Design review of a minibinder against a DUF3892 domain-containing protein

The target was a DUF3892 domain-containing protein from an Ignavibacteriota bacterium, possibly a single domain of it.

Target sequence: MSKNTLEREVIKIERNQRGEIVTLRNQFMGWSPVAVDYAIKHIEGGLYKYFVNIQNVGKIYLTVINENDKKIIRTDPSVVSRNLLEVLPSYVS

Starting binder sequence: MILYEEIYKDKNGNEYDFRLEKIEGKNMTLYPVNVYITKDGIRGEIYFEIDEDGEVEHSSELNVINLTKKEIKKLKKKFLKKALKILKQ

Predicted starting complex, target first:
């Protein structure tokens, strides 16, 4: 079954006190919430794909990039120059 | 791939739909467990992922408002034990 269970839509994020994205959410899905560190493992392990749907842009997959020896999750930079994960509804946890 | 599926009820009227899967990626394997819990028409879900070492680093729950956090923790422990037993077969 090539079903959407292997692709996870992110519709909300959580940030820590320093403003860093630490959690991905979709309140309609049982996998939610998931720590960003785990989503990174899922993406690098080839287990799950995460994506966002952005108004007037469409579906964009998330990728993992290295910045200053730190792994960062963001919308695929080959598709969009700005990290559109940052524009999702968010709160500090 | 679904490794195990079972629907059963406990004596308190909770119905459990227990599912253990194997998901193989290019670099790793994961064994997600989804348990749907129904009582009095209210459906919730307990979710966790077992890695190749038998460890759980990610778990969550959805719509389990009729259960206390203590009850959820106890159920997760019970479901994990069940899943690990199946994986050892």
């Amino acid at each position: 079954m090539s079903k959407n269970t292997l692709e996870r839509e992110v519709i909300k994020i959580e940030r820590n006190q320093r403003g860093e994205i630490v959690t991905l959410r979709n309140q309609f899905m049982g996998w939610s919430p998931v720590a960003v560190d785990y989503a990174i493992k899922h993406i690098e392990g080839g287990l799950y794909k995460y994506f966002v749907n952005i108004q007037n842009v469409g579906k964009i997959y998330l990728t993992v990039i290295n910045e200053n020896d730190k792994k960062i999750i963001r919308t695929d930079p080959s598709v969009v120059s700005r990290n559109l994960l940052e524009v999702l509804p968010s709160y500090v946890s | 791939m679904i490794l195990y599926e079972e629907i059963y009820k406990d004596k308190n009227g909770n119905e459990y739909d227990f599912r253990l899967e194997k998901i193989e990626g290019k670099n790793m394997t994961l064994y997600p467990v989804n348990v749907y819990i129904t009582k009095d028409g209210i459906r919730g879900e307990i979710y966790f992922e077992i890695d190749e070492d038998g460890e759980v680093e990610h778990s969550s729950e959805l719509n389990v408002i009729n259960l206390t956090k203590k009850e959820i923790k106890k159920l997760k422990k019970k479901f994990l034990k069940k899943a690990l037993k199946i994986l050892k077969q």

All structures and binding effects described here were computed, and none was measured.

The first step combined S60E and E61M, and the variant was predicted to lower affinity. Binder S60, on the fifth strand, had hydrogen-bonded to the backbone of target G30, while E61 only grazed target S32. The variant could not be placed reliably on the target. A long, charged glutamate may have fitted poorly so near the target's backbone, but the two changes were not separated. The starting binder remained the working design.

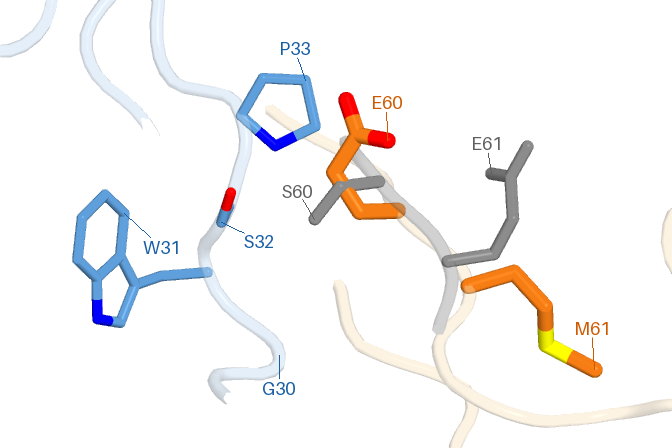
S60E and E61M beside target G30, W31, S32 and P33, with old side chains in gray, new ones in orange and target residues in blue. Dashes in these pictures mark polar contacts in a single prediction; only those that persist from model to model count as bonds in the text.

With E45N, on the fourth strand, the binder was predicted to roughly match the working design. Glutamate and asparagine both just brushed target G30, so the negative charge seemed to contribute little. The change was not kept.

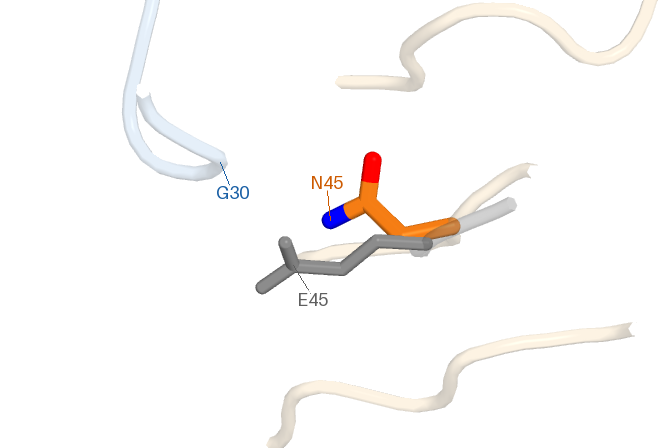
E45N beside target G30.

The next change, H58K, brought a large predicted loss in complex formation. Binder H58, on the fifth strand, had hydrogen-bonded to the backbone of target W31 and rested against V34 and Y38. With lysine, no dependable binding arrangement emerged. A flexible, charged chain probably could not replace a compact ring that offered both a directed hydrogen bond and a flat packing surface. Histidine stayed.

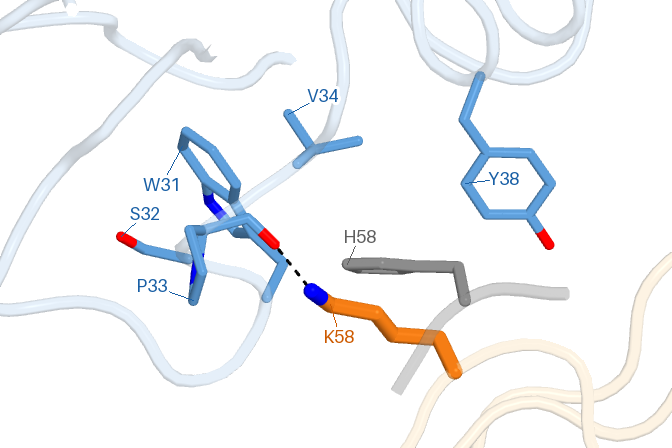
H58K with target W31, S32, P33, V34 and Y38.

Under S60A, the modelled interface became stronger. The binder gave up serine's hydrogen bond to target G30, and the alanine lay lightly along the target loop from G30 to P33. That bond was evidently dispensable, perhaps because it did not repay the cost of stripping water from the hydroxyl, a cost that alanine avoids. S60A entered the working design.

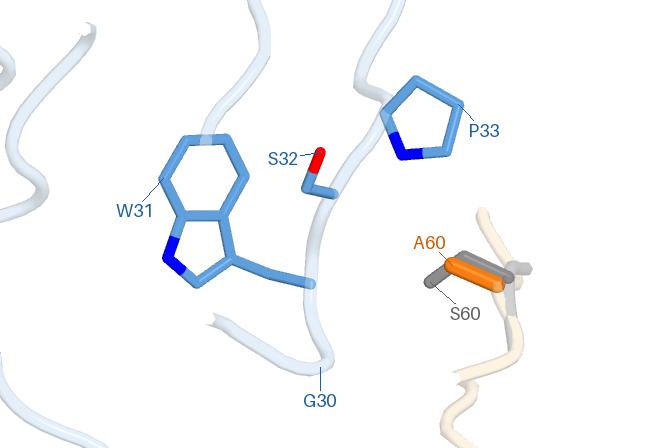
S60A beside target G30, W31, S32 and P33.

Introducing E6K and D51T into the binder left its predicted affinity about the same. Neither position 6, on the first strand, nor position 51, in a loop, held a lasting contact with the target before or after, which may explain why the shift in charge mattered so little. Neither change was carried forward.

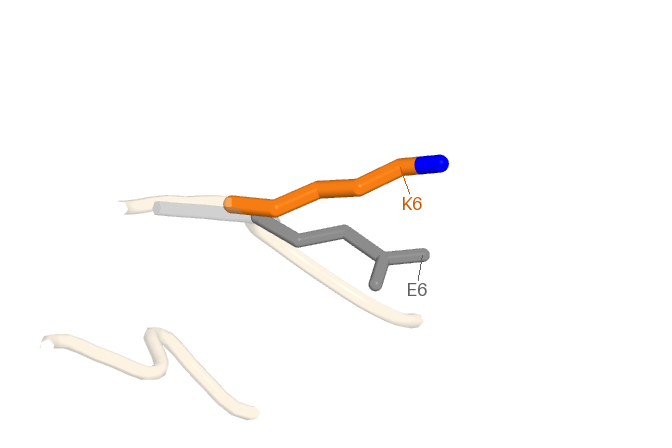
E6K, with no target residue near enough to be drawn.

With E49Q, predicted engagement of the target waned sharply. Binder E49, on the fourth strand, had formed a salt bridge with target R8 and a hydrogen bond with target H42, and the variant had no well-defined pose. Glutamine is nearly the same size and can still form hydrogen bonds, so the missing negative charge was the likeliest cause. Glutamate was retained.

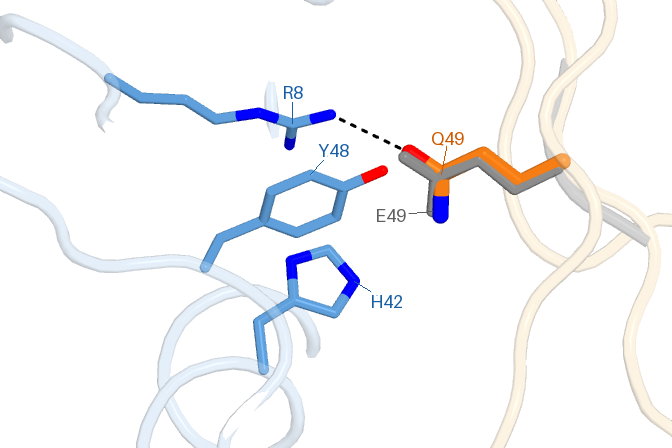
E49Q with target R8, H42 and Y48.

The variant carrying I23R, K26Y, E45F and A60L was predicted to be strongly affinity-lowering. Binder I23, on the second strand, had lain against target L6 and L47, and the backbone of K26, in the following loop, had hydrogen-bonded to that of target G45. Binder E45 and A60 had made only glancing contact with the target loop around G30. No reliable complex was obtained. Arginine against two leucines and a bulkier residue at 60 were both plausible faults, but neither was isolated, and the set was dropped.

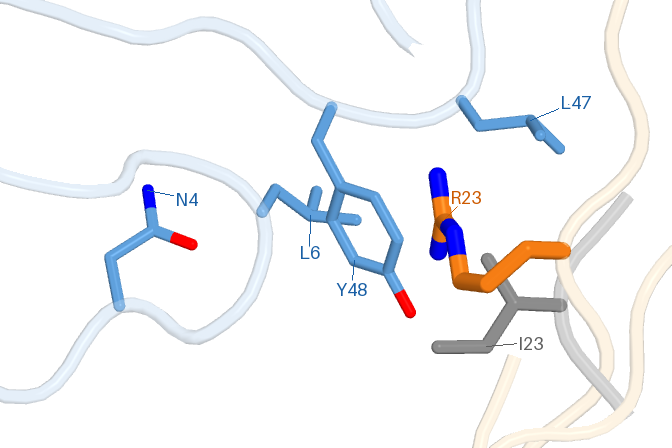
I23R with target N4, L6, L47 and Y48.

The binder with M28V and E45L was predicted to outbind the working design. In the loop, V28 met target G45 and L47 just as methionine had, and binder L45 skimmed target G30 as glutamate had. The contacts therefore did not explain the gain. A shorter, stiffer side chain at 28 or a greasier one at 45 might have helped, though this step could not distinguish them. Both joined the working design.

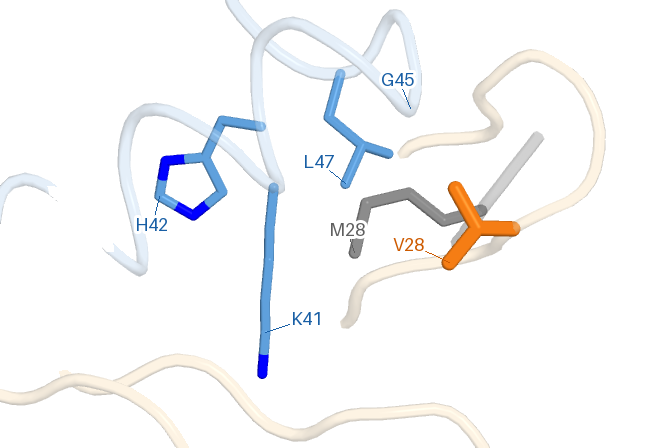
M28V with target K41, H42, G45 and L47.

Together, L45N, E57D, A60P and E61Q produced a large computed loss in binding. Binder N45 gained a hydrogen bond to the backbone of target G30. However, E57 on the fifth strand had leaned on target Y38 and shared a backbone hydrogen bond with it, and the shorter D57 kept no stable contact. P60 retained only a faint contact with target P33, while Q61 brushed S32 and P33. Losing the hold on Y38 may have mattered, as may putting proline, which lacks a backbone NH, into a strand. None of the four was kept.

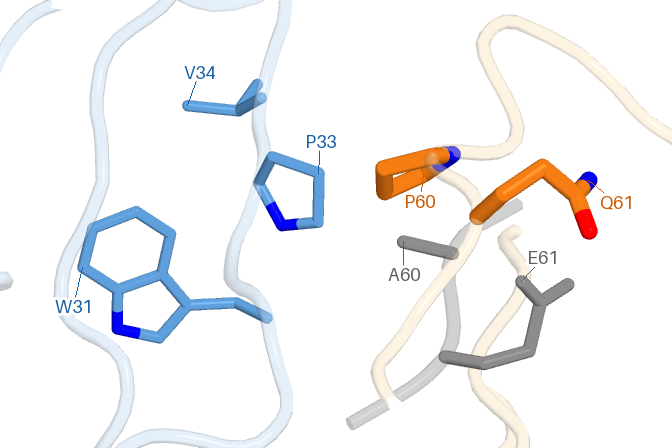
E61Q and A60P near target W31, P33 and V34, with the old binder laid onto the new pose.

Under I23M, the predicted interface became much weaker. Methionine reached the same target residues as isoleucine, namely L6, L47 and Y48, but elsewhere binder H58 lost its packing against target Y38. The longer, more flexible chain may have shifted how the binder sat, which suggested that shape mattered here as well as hydrophobicity. Isoleucine remained.

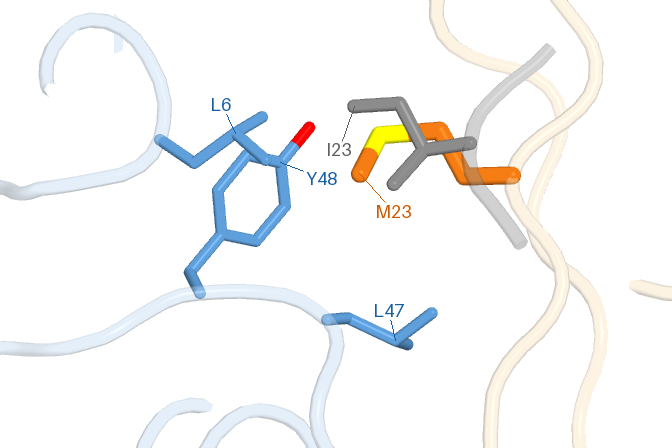
I23M with target L6, L47 and Y48.

Introducing L62M, on the fifth strand, raised the binder's predicted affinity. In the working design, leucine had rested on target G30 alone, whereas methionine also covered target M29. Its unbranched chain probably reached farther along this loop and adapted better to the surface. L62M was carried forward.

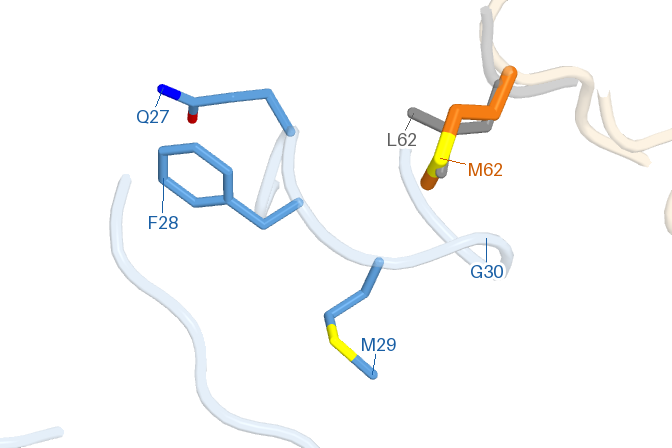
L62M with target Q27, F28, M29 and G30.

Modelled engagement by the S59P variant fell steeply. Binder S59 had made only marginal contact with target P33, yet with proline the complex could not be modelled with confidence. The cause was probably in the backbone, since proline could distort the fifth strand right beside H58. The change was discarded.

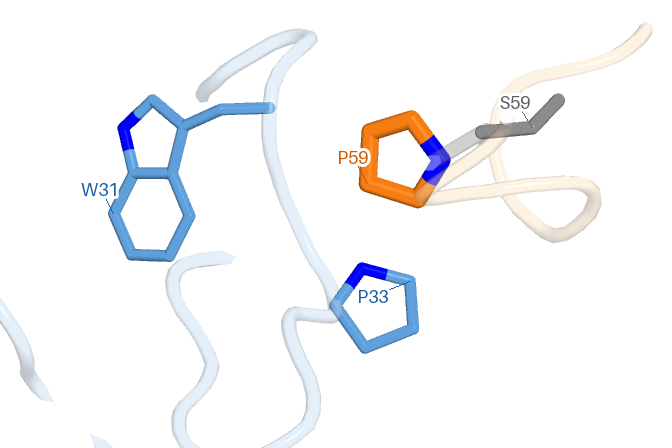
S59P with target W31 and P33.

G25K was predicted to be strongly affinity-lowering. Binder G25 had lain just within reach of target G45, G46 and L47, and the lysine variant settled into no convincing pose. Glycine may have allowed a loop conformation or a close approach that lysine could not, so the loop was left as it was.

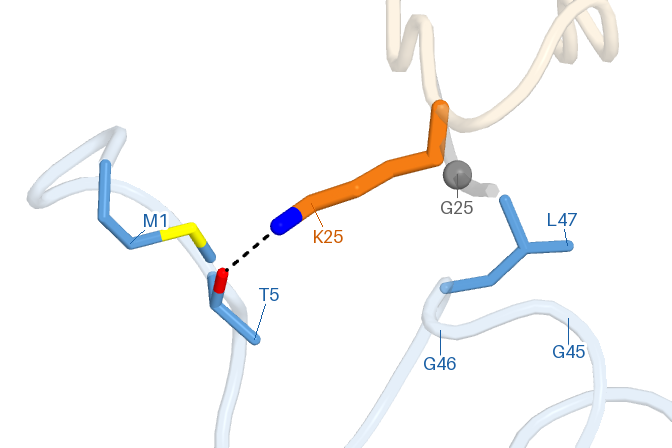
G25K with target M1, T5, G45, G46 and L47.

The binder with I23E, K26D, L30E and H58K was predicted to underperform the working design by a wide margin. Binder I23 and L30, the latter on the third strand, had covered the target's L6, L47 and Y48 between them. K26 had lain against target G45 and G46, with its backbone bonded to G45, and H58 had bonded to the backbone at W31 and P33 while contacting V34 and Y38. No trustworthy pose remained. Carboxylates would be expected to suit a hydrophobic patch poorly, but H58K alone had already caused a large predicted loss, so their share was unknown. All were dropped.

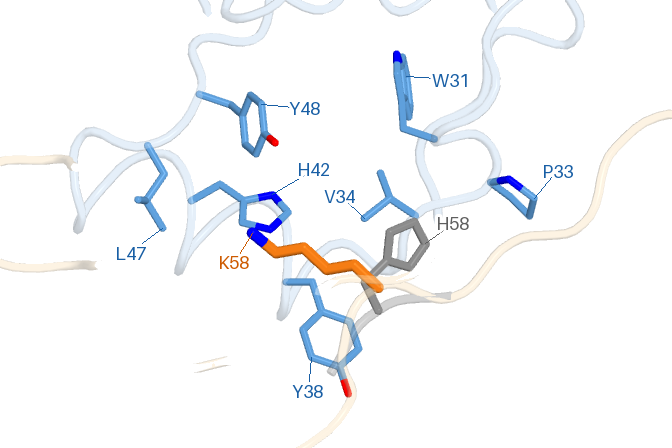
H58K with target W31, P33, V34, Y38, H42, L47 and Y48, the variant laid onto the earlier design's pose.

V28M, which restored the starting residue, meant a large predicted loss for the complex. Methionine still met target G45 and L47, but the loop's other contacts shifted. Binder N27 gained hydrogen bonds to the backbone of target E44 and G45, while K26 stopped packing against G45 and G46. The contacts gave no clear reason for so large a drop. Still, the single change supported valine over methionine at 28 in this background, and valine stayed.

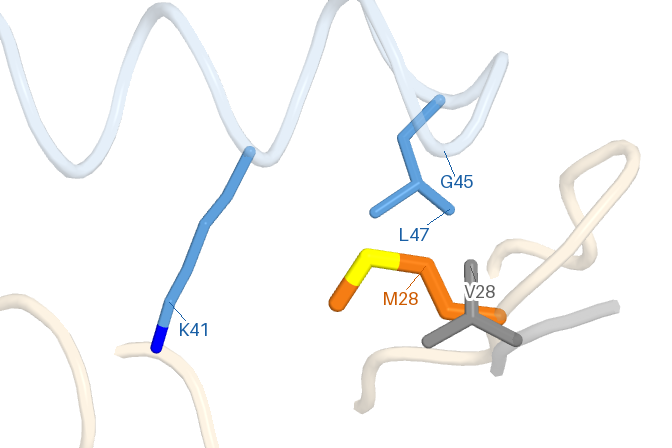
V28M with target K41, G45 and L47.

Under K26G, L30W, Y47V and S59V, the interface was expected to be far weaker. Binder Y47, on the fourth strand, had hydrogen-bonded to target R8 and lain against G30 and W31, and valine had neither the hydroxyl nor the reach for that role. Tryptophan may have crowded target L47 and Y48 where L30 had fitted. Glycine removed the K26 side chain near target G45 and G46, while S59 had only grazed target P33. The variant's placement was uncertain, no single change could be blamed, and the working design stood.

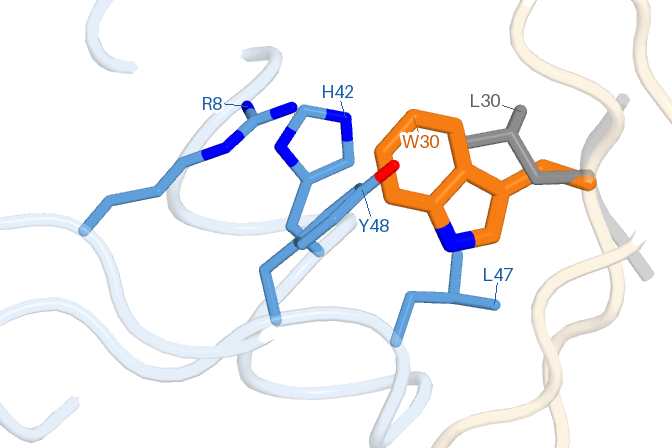
L30W with target R8, H42, L47 and Y48, the variant laid onto the earlier design's pose.

Introducing I23V, V28A, I42K and D51T raised the predicted affinity. Binder V23 kept isoleucine's contacts with target L6 and L47, while A28 kept L47 and let go of G45. Binder positions 42 and 51 made no persistent contact before or after. N27 moved against target G45 and bonded to the backbone of E44 and G45, while K26 lost its packing on G45 and G46, and H58 its bond to P33. Similar loop shifts had accompanied the predicted loss with V28M, so they could not by themselves explain this gain. Smaller side chains may have let the binder sit more comfortably, but no change was isolated. All four were kept.

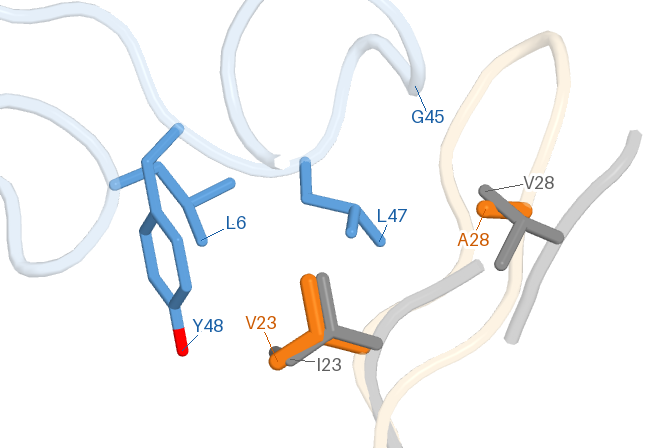
I23V and V28A with target L6, G45, L47 and Y48.

This was the best design overall, with a confidently modelled interface and far better predicted binding than the start. It differed from the starting binder by I23V, M28A, I42K, E45L, D51T, S60A and L62M.

Final binder sequence: MILYEEIYKDKNGNEYDFRLEKVEGKNATLYPVNVYITKDGKRGLIYFEITEDGEVEHSAEMNVINLTKKEIKKLKKKFLKKALKILKQ

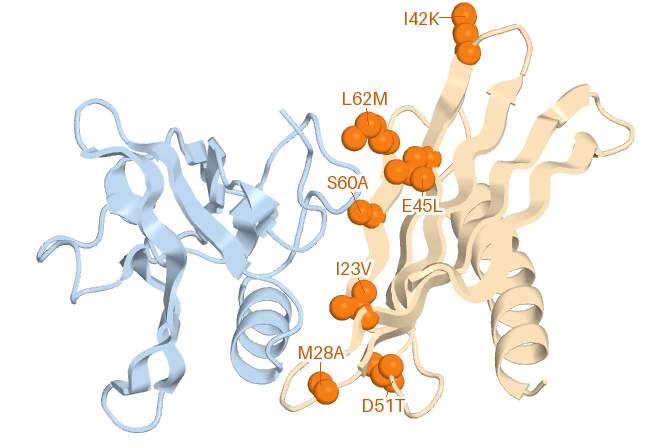
The whole final complex, with the target in pale blue, the binder in pale orange and side chains that differ from the start as orange spheres.

The predictions favored a binder that covered the target's L6, L47 and Y48 with compact hydrophobic side chains: valine or isoleucine at 23, alanine or valine at 28, and leucine at 30. Beside that patch, they favored glycine at 25, with the backbone of K26 and N27 bonded to target G45. The clearest polar requirements were a negative charge at binder 49, facing target R8 and H42, and histidine at 58, against target W31, V34 and Y38. Binder Y47, spanning target R8, G30 and W31, and E57, which met Y38 and in the final model formed a salt bridge with K41, also looked worth keeping, although neither was changed alone.

Along the target loop from F28 to P33, the predictions favored nonpolar residues: a small alanine at binder 60, methionine at 62 to reach F28 and M29, and, less certainly, leucine at 45. They argued against methionine at 23 or 28, lysine at 25 or 58, glutamine at 49 and proline at 59. Charges at 23 and 30, tryptophan at 30 and larger residues at 60 also accompanied predicted losses, though only in combination with other changes.